# Reading a nanobody interface with an IPExxxVDY family protein

The target, an IPExxxVDY family protein from Bacteroidota: MGGRQTMKTNFKIISFTELEFNGIELDLHNNYEFVYCKTEISAHQISLYFRKSNRDWAIHAAYQNLCFVLSNYTFLKQIDANPELIEDDFCLSGITFLDSDFRENNYGLMDRTLPNESDDIIFSFESDRVIRVNCETVTLIGDLINET

The starting binder, a nanobody (VHH): DVQLVESGGGLVQPGGSLRLSCAASGFTFSSYVMGWFRQAPGKEREFIGAINRSGFVTYYAISERGRFTISRDNSKNTLYLQMNSLRPEDTAVYYCAALNRYYYRSQLPSPYKYWGQGTLVTVSS

Predicted structure:
């Protein structure tokens, strides 16, 4: 009997695009821009890179760079950006934990702060890009701005 | 002239369901992120949820916990809000709103450019 496994994270999802990480609330939609995703197939690892936005509303961002490292994935589904919306590919629409049922057409409801057993993590973008992963760990790494 | 017109409001008993519609005209509907807000008497306008331009991605205020579903039909220039398991505290005027996609803020009304005039939902026995 394969046991069901709960993904391990070092952050909590507060709302659609807001996380709690190291006691700090992060707004990934307004204050950060997606840079790129690196998939290392042989290592079963995927990394998502974000950088602080230079837009007017992003002045209070705590970290210059953020990276999600998804380790030992057993499921990876990617939907490419819609070419007509590619200029919005920098903008995260949402991050959620969602049960591994209904993987073909379920990407929109955010109702979990922490992952339940057998949940996937879903990253959705304003470009209609989707990255859906089941993995052992999701580690958020960040570099603080102006620590003193 | 830009218009957003909500409809489908009315009186419903607790535990009931209601579907709201928002008809859009005077702008390119498919180019806007759309949102739903509500305002109970004496309270500030409260965010319910939003849907991206294509309708592919939806976001909800955590308090809704899967009771409400937002959808859109770009061919009909219409935004929808399906509300289930309604409670007396859901009594409010419900507004649809259109957002310039570069100013999205999930819980604040100020970035929203166009607003409807609202439709009243009353949940009472």
């Amino acid at each position: 009997m394969g046991g069901r496994q709960t993904m391990k994270t070092n952050f909590k999802i507060i709302s659609f695009t807001e996380l709690e990480f190291n006691g700090i609330e992060l707004d990934l939609h307004n204050n950060y821009e997606f840079v790129y995703c690196k998939t290392e197939i042989s290592a079963h690892q995927i990394s998502l890179y974000f950088r602080k936005s230079n837009r007017d509303w992003a002045i209070h961002a705590a970290y210059q760079n953020l990276c999600f490292v998804l380790s030992n994935y057993t499921f990876l589904k990617q939907i490419d950006a819609n070419p007509e919306l590619i200029e919005d590919d920098f903008c995260l629409s949402g991050i959620t934990f969602l049960d591994s049922d209904f993987r073909e057409n379920n990407y929109g409801l955010m109702d979990r702060t922490l992952p339940n057993e057998s949940d996937d993590i879903i990253f959705s973008f304003e470009s209609d890009r989707v990255i859906r992963v089941n993995c052992e760990t999701v580690t958020l790494i960040g570099d603080l701005i102006n620590e003193t | 002239d830009v218009q957003l017109v909500e409809s489908g409001g009315g009186l419903v008993q607790p535990g009931g369901s209601l579907r709201l519609s928002c008809a859009a005209s005077g702008f390119t509907f498919s180019s806007y992120v759309m949102g739903w807000f509500r305002q109970a008497p004496g309270k500030e306008r409260e965010f319910i949820g939003a849907i991206n331009r294509s309708g592919f991605v939806t976001y909800y205020a955590i308090s809704e916990r899967g009771r409400f579903t937002i959808s859109r039909d770009n061919s009909k220039n219409t935004l929808y809000l399906q509300m289930n398991s309604l409670r007396p505290e859901d009594t409010a005027v419900y507004y649809c709103a259109a957002l310039n996609r570069y100013y999205y803020r999930s819980q604040l009304p100020s970035p929203y450019k166009y607003w409807g005039q609202g439709t009243l939902v009353t949940v009472s026995s």

The site spans target strands and loops, mixing hydrophobic residues such as F16, I79 and L109 with acidic ones such as D88, E126 and D128. Numbering is sequential along each chain, not by an antibody scheme. All structures and outcomes here come from computed predictions, and no affinity is measured. Each mutant is built on the running best, initially the starting binder, and compared with it.

## T58Q

What happens when glutamine replaces the binder's T58 in CDR2?

The mutant scores below the start. T58 only grazes target G108 and L109, yet with Q58 the binder cannot be placed reliably. Threonine's short, branched side chain may support an extended backbone here.

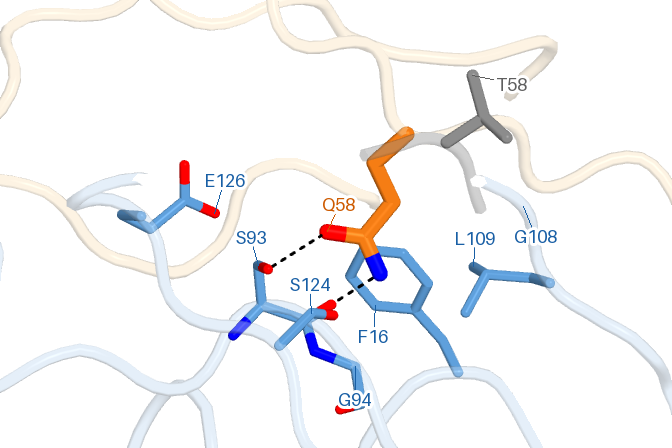
T58Q, with the old side chain in gray, the new in orange, and target residues including G108 and L109 in blue. Here and below, any dashes link polar atoms that lie close in one sampled model; the text counts only contacts that most of the models share.

## R53V, F56R, V57N and Y103F

How do three CDR2 mutations fare alongside Y103F in CDR3?

The calculation disfavors them. Originally, R53 forms a salt bridge with target D88, F56 rests against target I79, D128 and V130, and V57 meets target S124, while Y103 has no stable partner. The mutant has no dependable pose. Losing a charge pair and hydrophobic cover could explain this, but the effects cannot be separated.

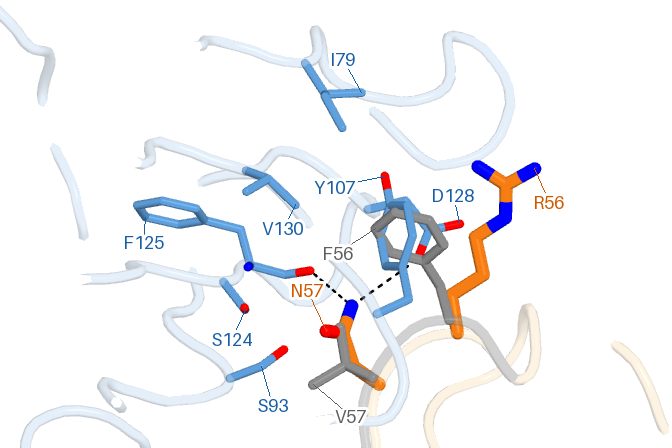
F56R and V57N, shown with target I79, S124, D128 and V130.

## T58Y and R105T

Does tyrosine at CDR2 position 58 help when paired with threonine at CDR3 position 105?

This pair scores below the start. T58 lightly touches target G108 and L109, and R105 makes no lasting contact. The mutant's placement is uncertain, so the contacts offer little explanation.

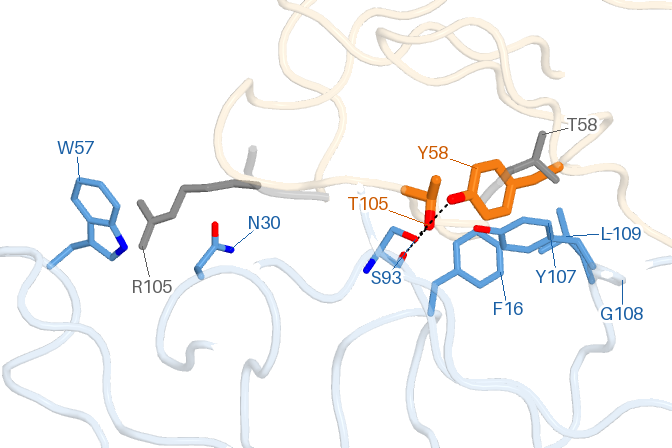
T58Y and R105T, with target F16, N30, G108 and L109.

## N52D, R53E, S54M and Y104G

What follows from putting two acids and a methionine in CDR2, and a glycine in CDR3?

The set is disfavored by the calculation, and no convincing complex emerges. In the start, N52 and S54 hydrogen-bond to target D128, R53 pairs with target D88, and Y104 leans on target H29. The new carboxylates probably repel this acidic patch, while glycine removes a packing ring.

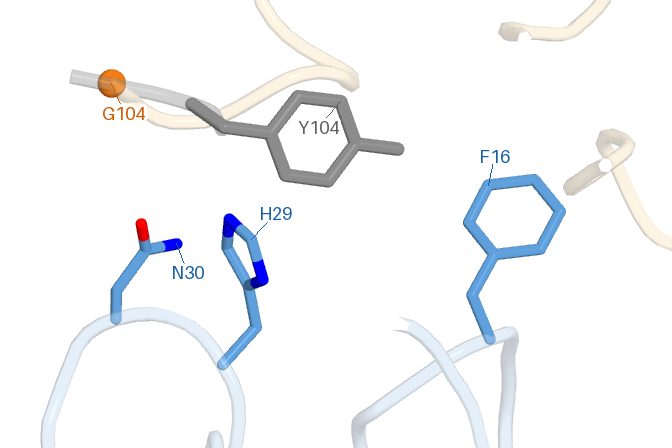
Y104G overlaid on the earlier pose, beside target F16, H29 and N30.

## S54N and R101K

Are conservative swaps in CDR2 and CDR3 tolerated?

Together they score below the start. S54's hydrogen bond to target D128 and R101's salt bridge to target D88 give way to an uncertain pose. Polarity and charge are preserved, so side-chain reach and shape may matter.

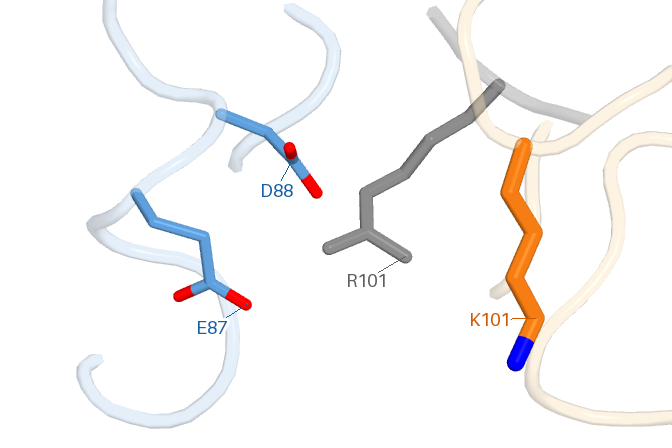
R101K superimposed on the earlier pose, with target E87 and D88.

## R105N

What does trading arginine for asparagine do at CDR3 position 105?

The calculation favors it, and the mutant becomes the running best. R105 has no steady partner, whereas N105 hydrogen-bonds to target E18. Elsewhere, Y59 gains a hydrogen bond to target S93, Y103 meets target N30, and Q107 meets target F16. The shorter amide may let the loop settle, suggesting that fit can outweigh positive charge even near an acid.

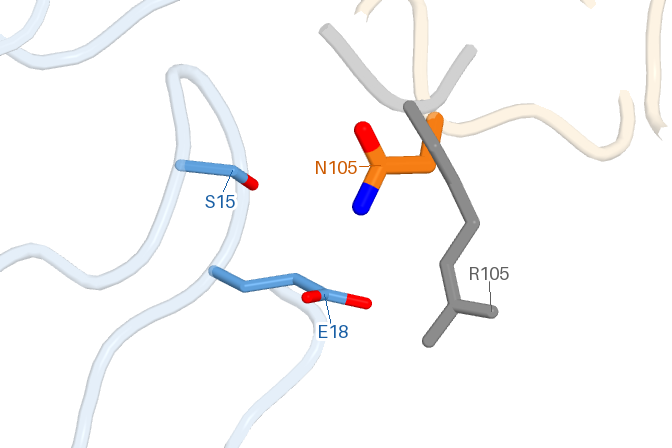
R105N with target S15 and E18, the earlier binder overlaid on the mutant's pose.

## T58F and Q107K

How does phenylalanine in CDR2 combine with lysine in CDR3?

The mutant scores far below the running best and cannot be positioned with confidence. Before the change, T58 shares a backbone hydrogen bond with target L109, and Q107 lies against target S15 and F16. A bulky ring might disturb the backbone pairing, though the lysine could also contribute.

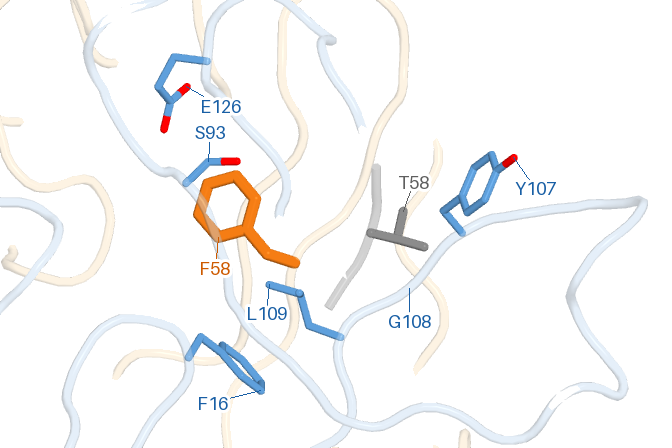
T58F, shown with target Y107, G108 and L109.

## V57I and S106M

What comes of larger nonpolar side chains at CDR2 position 57 and CDR3 position 106?

The pair scores far above the running best, and both mutations are carried forward. I57 keeps valine's contact with target L109, while M106 packs against target F16, which serine only brushes. Framework Y60 also gains a backbone hydrogen bond with target D111. Fuller hydrophobic burial is a plausible cause, although neither mutation is tested alone.

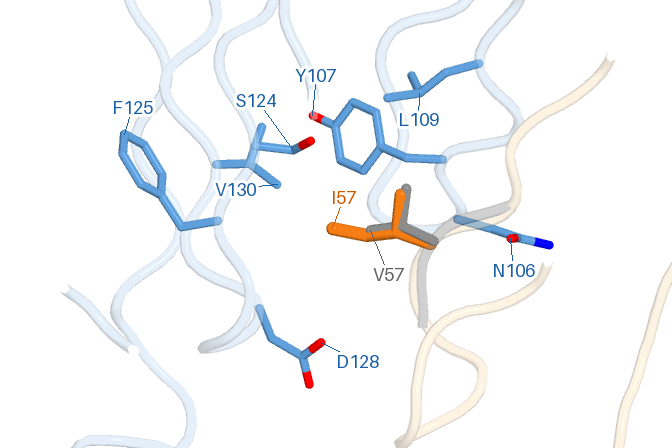
V57I among target Y107, L109, S124 and V130.

## N52H, I57V, T58K and Y102L

Where do these three CDR2 mutations rank when joined by leucine in CDR3?

They score below the running best. H52 retains asparagine's hydrogen bond to target D128 and also reaches target S93. V57 still meets target L109, and K58 preserves backbone pairing with target Y107 and L109. Where Y102 makes only glancing contacts, L102 bonds through its backbone to target H29 and rests on target D88 and E126. However, Y60 loses its backbone bond to target D111, which may outweigh the gains.

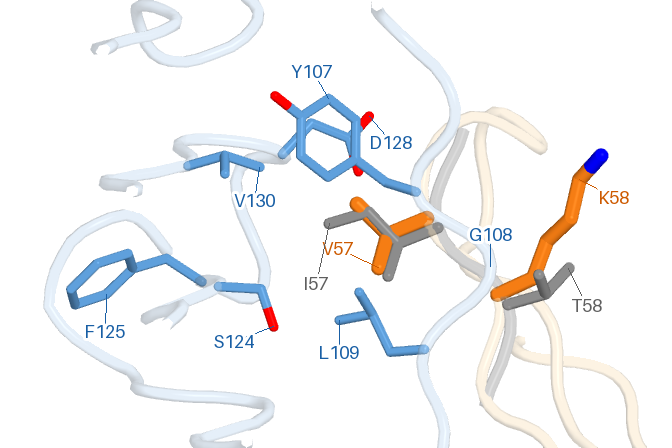
I57V and T58K, with target Y107, G108, L109 and S124.

## S54V, F56Q, I57V and T58H

What if four CDR2 positions change at once?

The calculation strongly disfavors this mutant and finds no reliable pose. V54 lacks the hydroxyl that bonds to target D128, and Q56 lacks the ring that covers target I79, Y107 and D128. The other mutations alter I57, which packs against target L109, and T58, whose backbone pairs with that strand. Any of these could contribute.

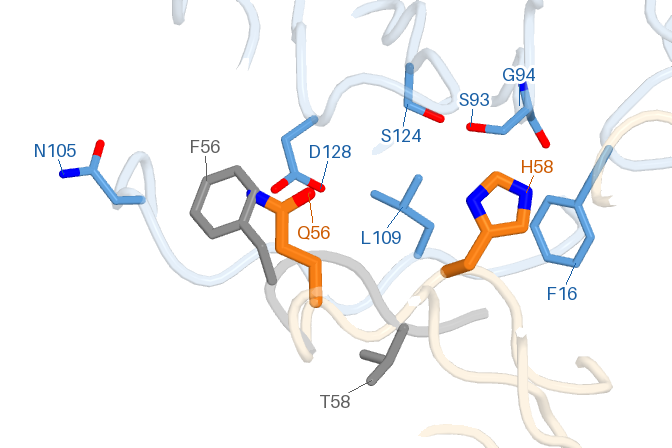
F56Q and T58H overlaid on the earlier pose, with target S93, L109, S124 and D128.

## T58Y and R101Y

Do tyrosines suit CDR2 position 58 and CDR3 position 101?

This combination scores far below the running best. Y58 presses on target S93 and L109 in place of threonine's backbone bonds, and Y101 touches target D88 without arginine's salt bridge. The binder shifts, parting F56 from target I79 and D128, and I57 from target L109. Bulk at position 58 may lever CDR2 out of place, though R101Y could share the blame.

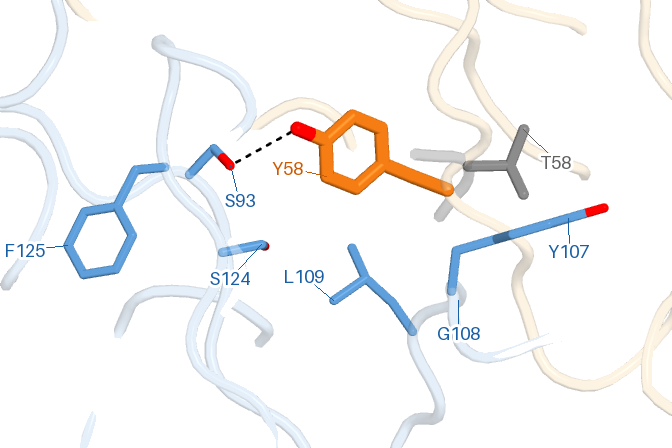
T58Y beside target S93, Y107, G108 and L109.

## V33K, N52S, L108K and P111S

How does a set spread across all three CDRs fare?

It is favored by the calculation and becomes the running best. In CDR1, K33 forms a salt bridge with target E126, which valine scarcely reaches. In CDR2, S52 gives up asparagine's hydrogen bond to target D128. CDR3 positions 108 and 111 have no stable target contact before or after. Meanwhile, Y102 gains a backbone bond to target H29, and R101 loses its salt bridge to target D88. The new charge pair may help, but its share is unknown.

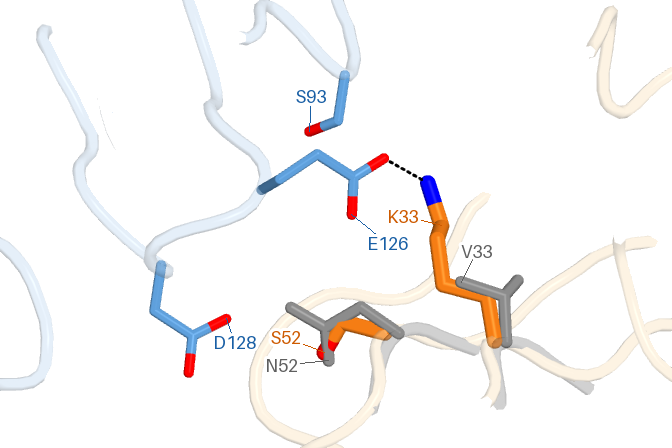
V33K and N52S, with target S93, E126 and D128.

## Y59H and Y103V

What happens when tyrosines in CDR2 and CDR3 give way to smaller residues?

The mutant scores about level with the running best, which stays in place. H59 keeps tyrosine's packing against target F16, S93 and L109 and its hydrogen bond to target S124, but not the bond to target S93. V103 keeps target W57 and loses target N30. The surviving contacts apparently suffice.

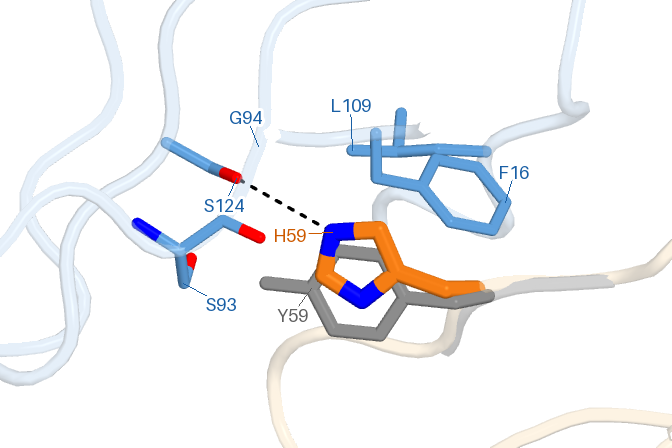
Y59H among target F16, S93, L109 and S124.

## K33I and Y103R

Does it matter if CDR1 loses a positive charge while CDR3 gains one?

The calculation has no clear preference, so neither mutation is kept. I33 loses the salt bridge to target E126, and R103 retains tyrosine's contact with target W57 but not target N30. The K33 salt bridge therefore seems dispensable, unless the added arginine compensates.

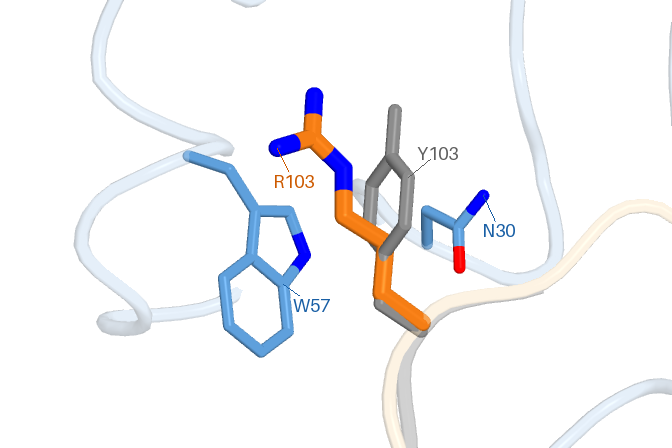
Y103R, shown with target N30 and W57.

## F56H

Can histidine stand in for phenylalanine in CDR2?

This single mutation scores below the running best. F56 nestles against target I79, Y107 and D128, whereas H56 only skims target Y107 and D128. Framework I62 also loses contact with target M110. A smaller, more polar ring probably covers this largely hydrophobic patch less well.

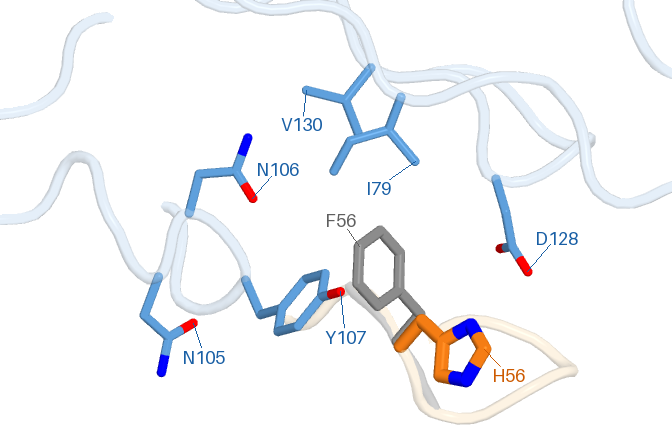
F56H with target I79, Y107, D128 and V130.

## S54G and Y102I

What is the effect of glycine in CDR2 together with isoleucine in CDR3?

The pair is disfavored by the calculation. G54 cannot make serine's side-chain hydrogen bond to target D128. I102 still touches target W57 but lacks Y102's backbone bond to target H29. Either loss could account for the drop.

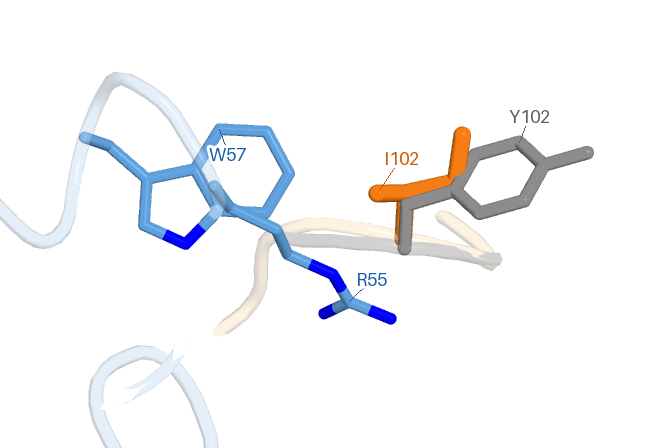
Y102I beside target R55 and W57.

## R53K

How does lysine compare with arginine at CDR2 position 53?

The two score about the same, and R53 stays. K53 preserves the salt bridge to target D88 but drops the hydrogen bond to the backbone of target E126, suggesting that charge is the main requirement.

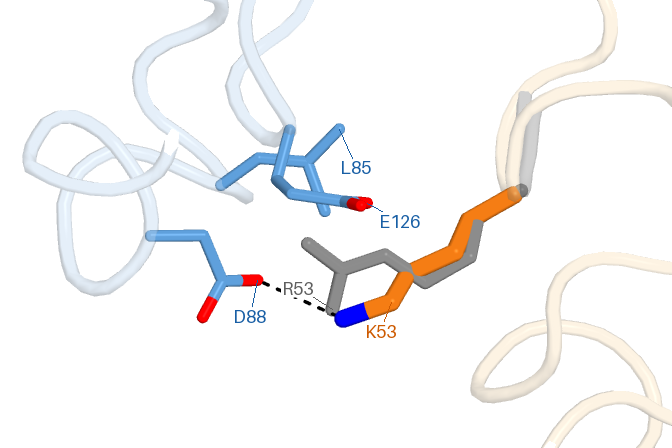
R53K with target L85, D88 and E126.

## What this target wants from a binder

The best design overall carries V33K, N52S, V57I, R105N, S106M, L108K and P111S. It scores far above the start, and its interface is predicted with confidence.

Its sequence: DVQLVESGGGLVQPGGSLRLSCAASGFTFSSYKMGWFRQAPGKEREFIGAISRSGFITYYAISERGRFTISRDNSKNTLYLQMNSLRPEDTAVYYCAALNRYYYNMQKPSSYKYWGQGTLVTVSS

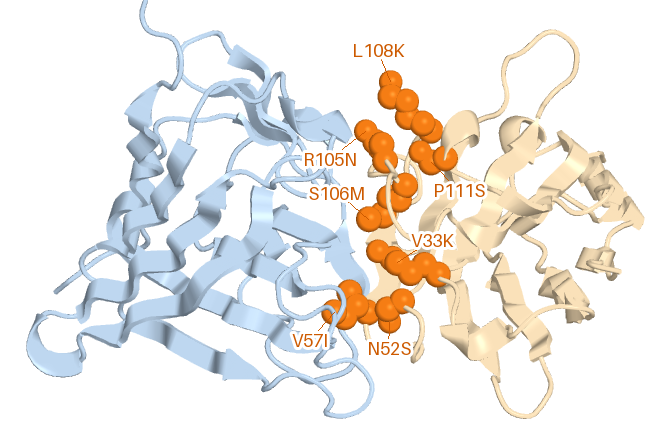
The whole final complex, with the target in pale blue, the binder in pale orange, and side chains that differ from the start as orange spheres.

The predictions favor an interface built around CDR2 and the adjoining framework, where the backbones of binder T58 and Y60 pair with target Y107, L109 and D111. Position 58 appears to need a compact residue such as threonine. Every mutant with a larger one scores lower, although only T58Q is tested alone.

Around that pairing, they favor hydrophobic cover: F56 on target I79 and Y107, I57 on target L109, and M106 and a ring at position 59 on target F16. The preferred partners for the acids are arginine or lysine at 53 for target D88, serine at 54 for target D128, and asparagine at 105 for target E18. Binder Y102 and Y104 hold CDR3 against target H29, while positions 33 and 103 seem more permissive.

The calculation argues against bulk at 58 and a polar replacement for F56. With less certainty, because these mutations come in groups, it also disfavors acids at 52 and 53 and the loss of S54.